# Changing a minibinder against methylated-DNA--protein-cysteine methyltransferase

The target is methylated-DNA--protein-cysteine methyltransferase from Enterococcaceae.

Target sequence: MPLTYNINHLFLDIEQTDQKISHIHFIDPLDVINTTKPTDSTISQCLKELQEYLSHQREQFTVPLDLSIGTSFQQNVWRALLDIPYGQTCSYKDIARKINQPKAYQAVGQACKKNPIPIIIPCHRVISQSGQLTGYFGTSEFGLRIKQSLITLEKGNHE

Starting binder sequence: SKKEREKRKRKRLEKRFKELIEDASEKDKPLARKVYEEYKDRSVEEMKKAYDDLVFLFLRRKKQ

Modelled complex:
């Protein structure tokens, strides 16, 4: 049974495992038949925090996360992403250095693409060394638009 | 059929536009209505692009 939530007209499937958020997935608005309300306290907390974030009322998330689907390398990358401050960006090489694998920046990029919990694990805050936007859910136009929109939202410069 | 799928997509897209207009701030409602009226009779693809443009525009705007 699909459980799709509407948050500021972003349509998201949200899953929890053992009272921790395990997956967030963007759904094309044309594929959404019905939206629902959460029946689970962990998903309710997640939706509240996402709503606050998109309304500029929250900069950090407190909902618990389950990263166990990832390899040890992937989990190290995703945990390092969580340390990137709101409103700031860094490069894939910066993340590779932070996890003490400074030559692994290509693999870091792949781990970012596999991020199971976008927005909350802030892979949108990682950009290329040159400042170009790359690698948000691949290089699709939709993914890049989301990445740019989240970066813009966090910097507070709206025009 | 292909024609029936496109008809269902258009109906859903009109629902999404209505929801977007209804939820928009009073400042943004006129723009959302104008875009809907301009695009409601265009192809599903053009209408979808206009819808997405509004969603991402409103996402970037901070509500005061």

All structures and binding changes here are computed predictions, not laboratory measurements.

## Trial 1: L20->F/Y51->D

In the starting binder, our first reference, L20 rests against target H9 and Y51 against target P29. This variant is predicted to bind far less avidly. F20 still meets H9, but D51 hardly reaches P29, and binder R16 loses its backbone hydrogen bonds to target P29 and V32. Replacing a ring with a charge beside proline probably costs nonpolar packing.

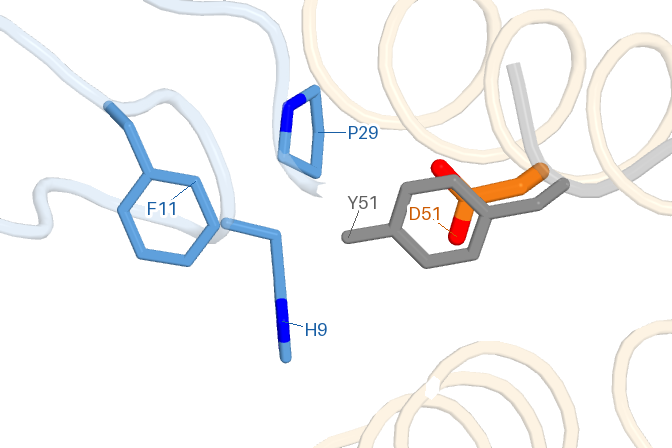
Y51->D near target H9, F11 and P29, with the old side chain gray, the new one orange and target residues blue. These views use one predicted model apiece and draw its polar contacts as dashes; the description keeps to bonds found in a majority of the models.

## Trial 2: E19->D/R61->I

Binder E19 only grazes target H9, and R61 grazes target H56 and H158. Predicted affinity holds, and the reference stays. The replacements are just as peripheral, which probably explains the tolerance.

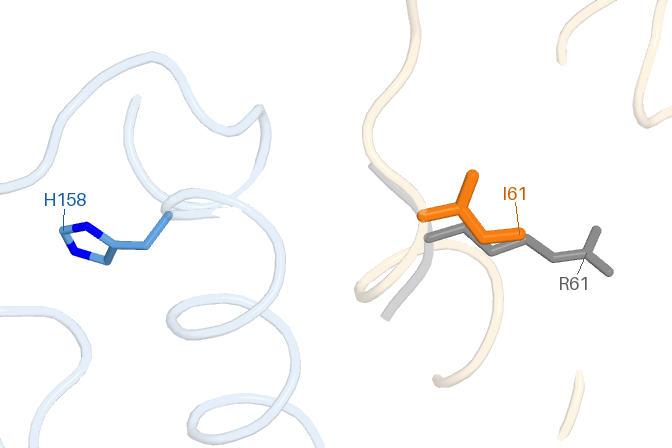
R61->I with target H158.

## Trial 3: D52->W/L59->I

Binder D52 skims target P29 and R145, while L59 packs against target L10 and L54. Predicted binding drops. W52 reaches target L10, P29 and F142, and I59 meets N8, L54 and L153, but binder F56 loses target F142 and R145. The bulky tryptophan may displace its neighbor.

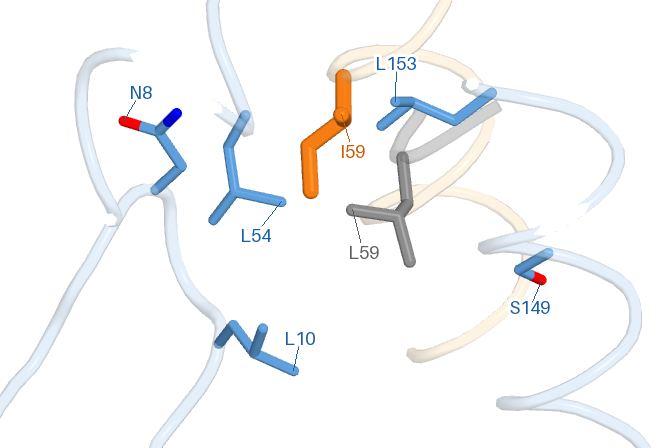
L59->I among target N8, L10, L54, S149 and L153.

## Trial 4: D23->R/V55->I

Both binder residues touch target H9, with D23 also hydrogen-bonding to it. The variant is expected to bind more loosely. I55 keeps its contact, but R23 only brushes the target. A short carboxylate probably suits this histidine better than a long, positive side chain.

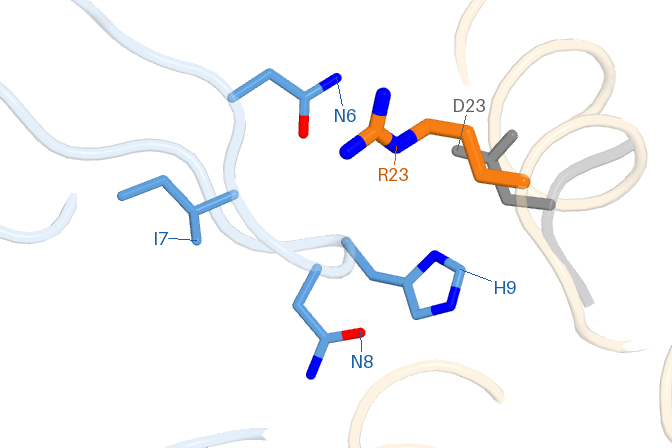
D23->R near target N6, I7, N8 and H9.

## Trial 5: L13->I/L59->A

Binder L13 leans on target L30, and L59 on target L10 and L54. A large impairment in binding is predicted. I13 still meets L30, whereas A59 offers only a backbone hydrogen bond to target H56. Alanine is probably too small to cover the leucine patch.

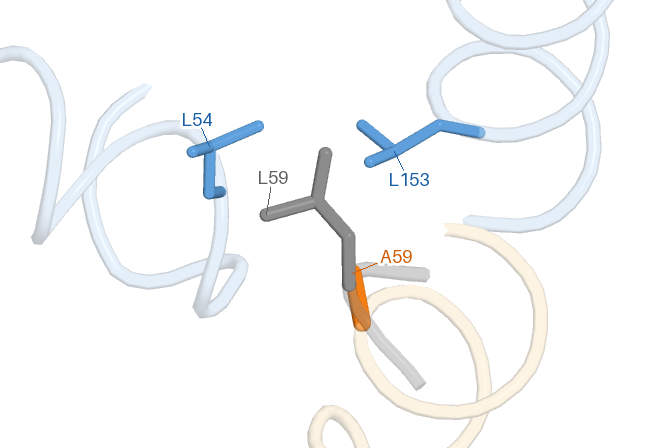
L59->A near target L54 and L153, with the old binder laid onto the new pose.

## Trial 6: R16->F/E19->Q

Binder R16 packs against target F11 and P29 and hydrogen-bonds to the backbone of P29 and V32; E19 grazes target H9. The variant is predicted to bind about as well as the reference, which stays. F16 covers F11, P29 and V32, and Q19 settles against H9. Added packing may offset the lost hydrogen bonds.

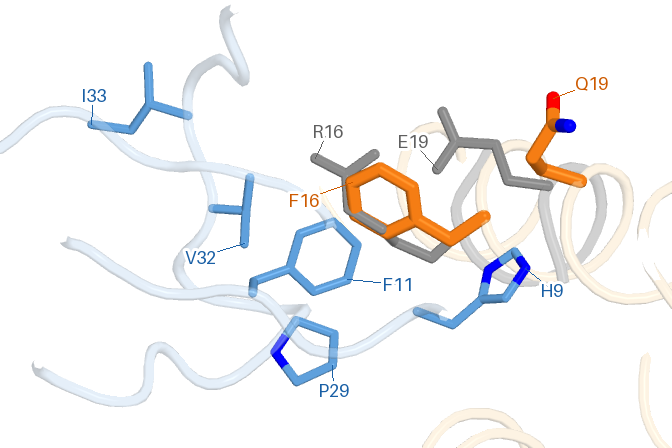
R16->F/E19->Q with target H9, F11, P29, V32 and I33.

## Trial 7: R16->H/R60->E

Binder R16 holds target F11, P29 and V32, while R60 lies against target S149 and T152. Predicted affinity increases, and this variant becomes the reference. H16 packs against all of R16's partners and keeps the backbone hydrogen bonds. E60 adds a salt bridge to target R145 and a hydrogen bond to S149. A polar ring and a complementary charge could both help, and their effects cannot be separated here.

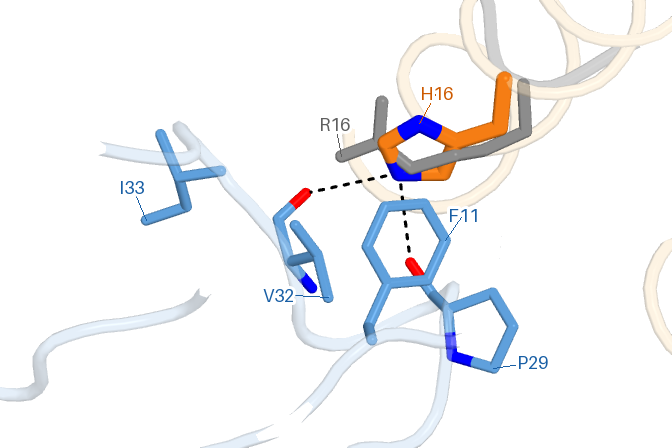
R16->H with target F11, P29, V32 and I33.

## Trial 8: F56->R/L59->V

Binder F56 spans target F142, R145, I146 and S149, and L59 now packs against target N8, L10 and L54. Modelled binding drops. R56 loses S149 and brings positive charge beside R145, while V59 trades leucine's packing partners for I146. Charge repulsion and reduced nonpolar bulk are both plausible causes.

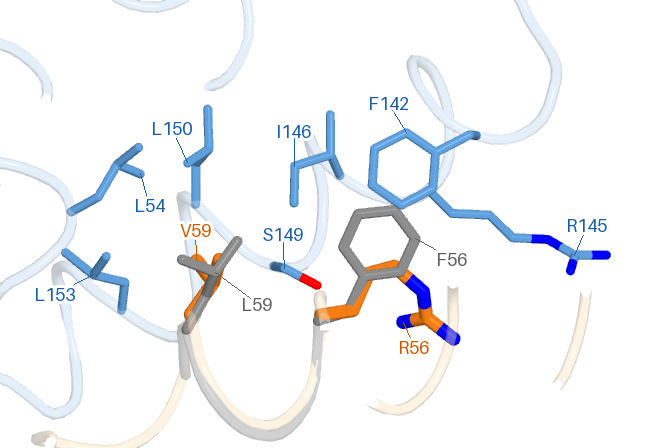
F56->R/L59->V among target L54, F142, R145, I146, S149, L150 and L153.

## Trial 9: F56->L/L59->R

Binder F56 covers the target helix from F142 to S149, and L59 meets target N8, L10 and L54. The variant is expected to bind much more loosely. L56 retains only S149. R59 hydrogen-bonds to S149 and touches target L153, but leaves leucine's packing partners. The new polar contact apparently cannot replace the lost hydrophobic cover.

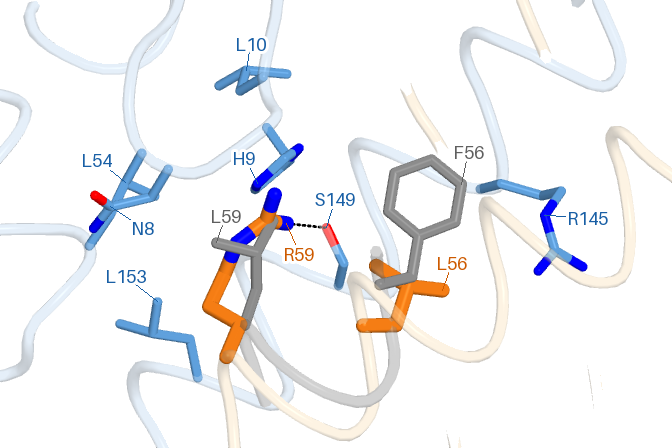
F56->L/L59->R among target N8, H9, L10, L54, R145, S149 and L153.

## Trial 10: E19->A/L59->F

Binder E19 skims target H9, while L59 sits against target N8, L10 and L54. No net effect on binding is predicted, so the reference stands. A19 remains marginal, and F59 keeps leucine's partners, suggesting that this site accepts another large hydrophobic residue.

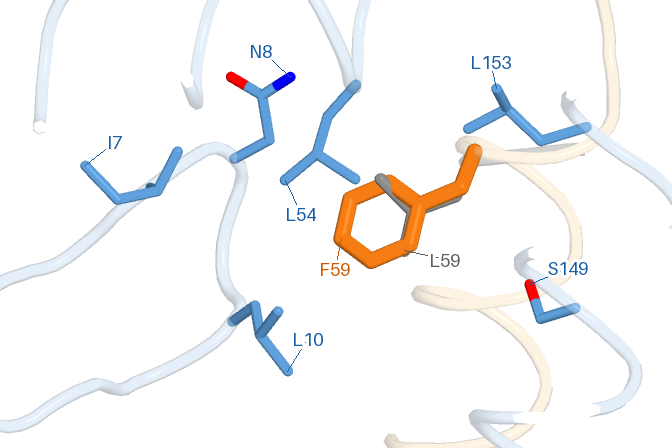
L59->F among target I7, N8, L10, L54, S149 and L153.

## Trial 11: D52->L/L59->I

In the reference, binder D52 touches target F142, and L59 touches target N8, L10 and L54. This variant is predicted to bind more avidly and becomes the reference. L52 bridges target P29 and F142, while I59 exchanges L54 for L153. Leucine plausibly suits these nonpolar rings better than aspartate does. Trial 3 also carried I59, so the contrast points toward position 52, although the reference differed then.

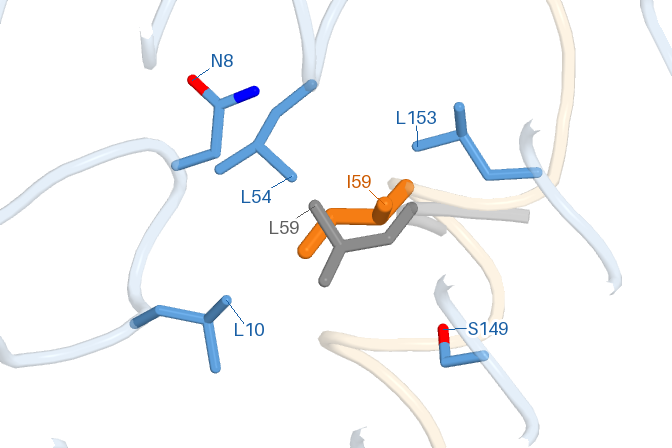
L59->I among target N8, L10, L54, S149 and L153.

## Trial 12: H16->F/K29->R

Binder H16 packs against target F11, P29 and V32, with backbone hydrogen bonds to the latter pair; binder K29 has no lasting target contact. Predicted affinity holds, leaving the reference in place. R29 stays off the interface, and F16 keeps only its packing with F11 and V32. Binder R12 gains a hydrogen bond to the V32 backbone, perhaps compensating.

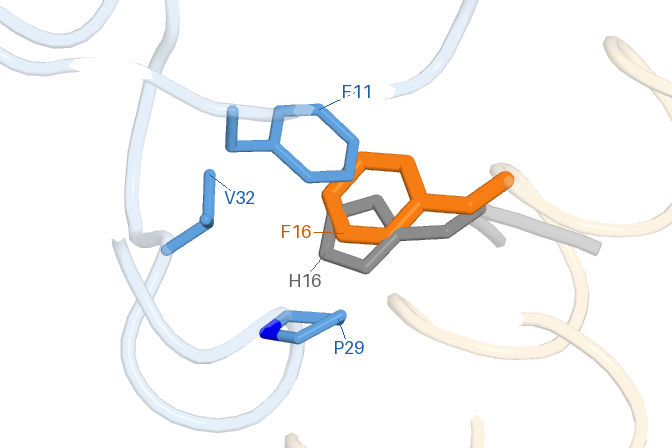
H16->F with target F11, P29 and V32.

## Trial 13: K48->Y/V55->A

Binder K48 forms a salt bridge with target D28 and touches L30, while V55 rests on target H9 and L10. Predicted binding drops. Y48 hydrogen-bonds to D28 and adds packing with target P29, but cannot pair charges, and A55 scarcely reaches H9. Either loss could be responsible.

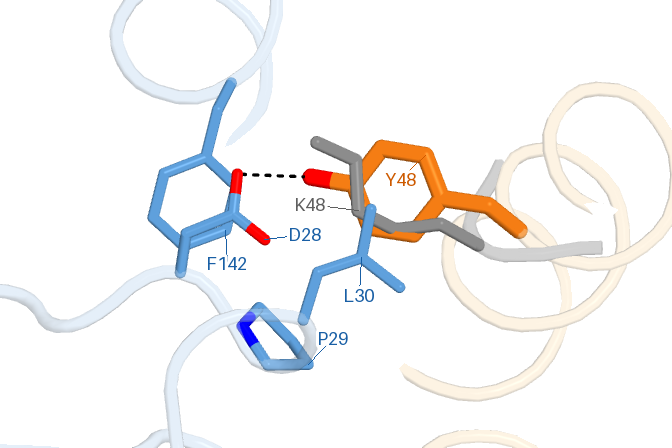
K48->Y with target D28, P29, L30 and F142.

## Trial 14: D23->N/F56->N

Binder D23 hydrogen-bonds to target H9, and F56 now covers target L10, R145, I146 and S149. The variant is expected to bind more loosely. N23 touches H9 without the hydrogen bond, N56 keeps only S149, and binder E60 loses its salt bridge. Small, polar asparagine is probably a poor substitute for the phenyl ring.

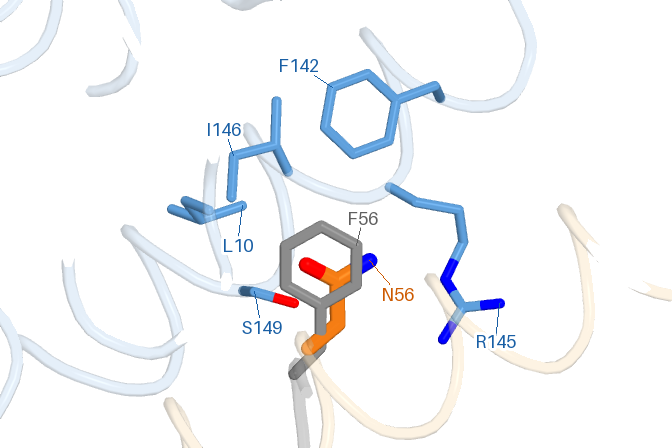
F56->N near target L10, F142, R145, I146 and S149.

## Trial 15: R12->L/F56->H

Binder R12 hydrogen-bonds to the target's L30 backbone and touches I33; F56 lies across target L10, R145, I146 and S149. Impaired binding is predicted. L12 keeps I33 but loses the hydrogen bond. The new histidine hydrogen-bonds to S149 but gives up L10, and binder D53 loses its salt bridge to R145. A polar ring may fit poorly here, though L12 could share the blame.

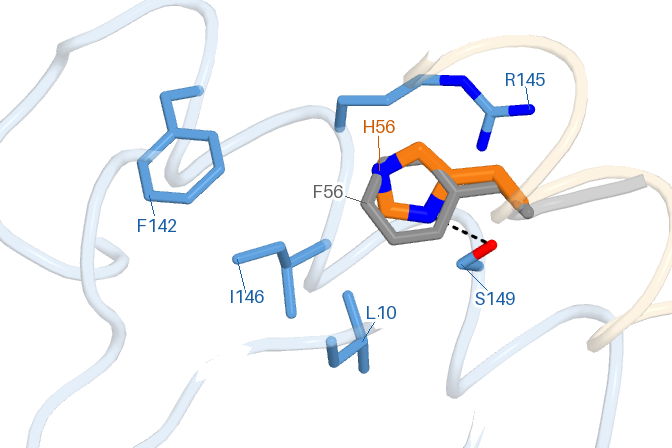
F56->H near target L10, F142, R145, I146 and S149.

## Trial 16: H16->M/L52->W

Binder H16 engages target F11, P29 and V32, and L52 bridges target P29 and F142. This variant is predicted to bind far less avidly. M16 retains only packing with P29. W52 adds target D28, but binder R12, V44 and Y51 each lose packing. As in trial 3, tryptophan may disturb the surrounding fit, here compounded by weaker anchoring at position 16.

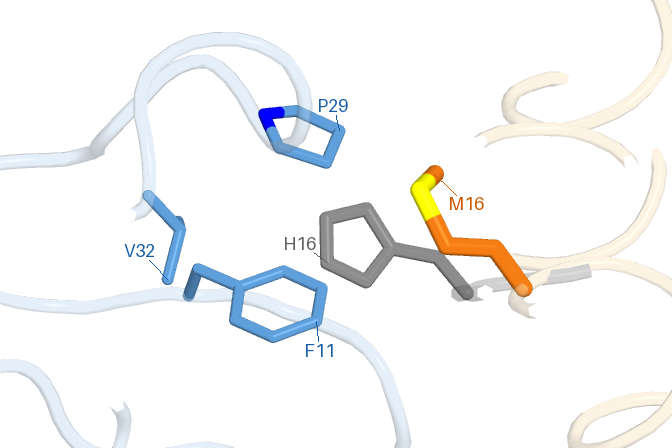
H16->M with target F11, P29 and V32.

## Trial 17: L57->M/E60->Y

Binder L57 grazes target R145, while E60 pairs with that arginine, hydrogen-bonds to S149 and touches T152. Predicted affinity holds, and the reference stays. M57 makes no lasting contact. Y60 hydrogen-bonds to the S149 backbone and packs against target T152 and L153, which may make up for the salt bridge.

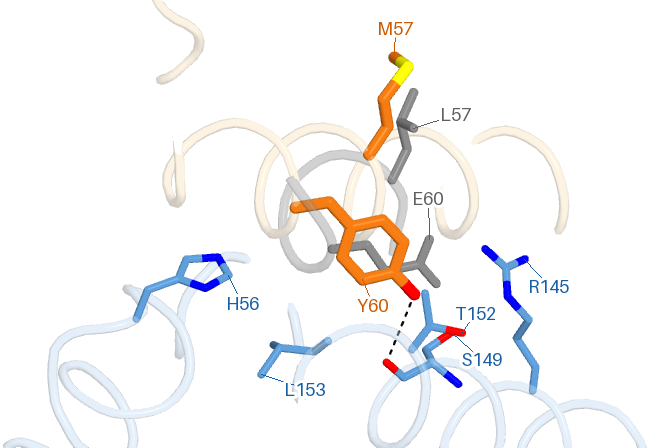
L57->M/E60->Y with target H56, R145, S149, T152 and L153.

## What the target wants from a binder

The best design comes from trial 11 and carries R16->H/D52->L/L59->I/R60->E. It is predicted to bind far better than the starting binder, with a confidently modelled interface.

Final sequence: SKKEREKRKRKRLEKHFKELIEDASEKDKPLARKVYEEYKDRSVEEMKKAYLDLVFLFIERKKQ

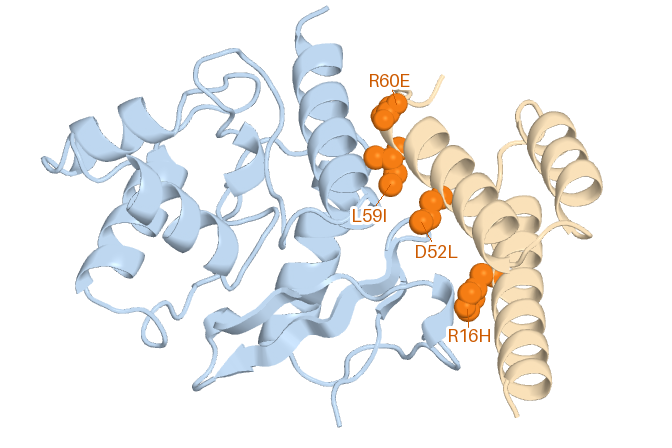
The final complex, with the target pale blue, the binder pale orange and side chains that differ from the start as orange spheres.

Because changes came in pairs, individual preferences remain inferences. The predictions favor a hydrophobic core on the binder's third helix: Y51 against target F11 and P29, L52 between P29 and F142, V55 against H9 and L10, and F56 across L10 and the helix bearing I146. Position 59 suits leucine, isoleucine or phenylalanine, facing the target's leucines. On the first helix, position 16 suits histidine or phenylalanine against target F11 and V32.

Around this core, the predictions favor keeping binder R12 at the target's L30 backbone, D23 at H9, K48 at D28, and D53 near R145. Position 60 accepts glutamate or tyrosine beside target S149. Binder positions 19, 29, 57 and 61 tolerate the changes tried.

The predictions argue against aspartate at binder position 51, tryptophan at 52, methionine at 16, small or charged residues at 59, and every tested replacement of F56.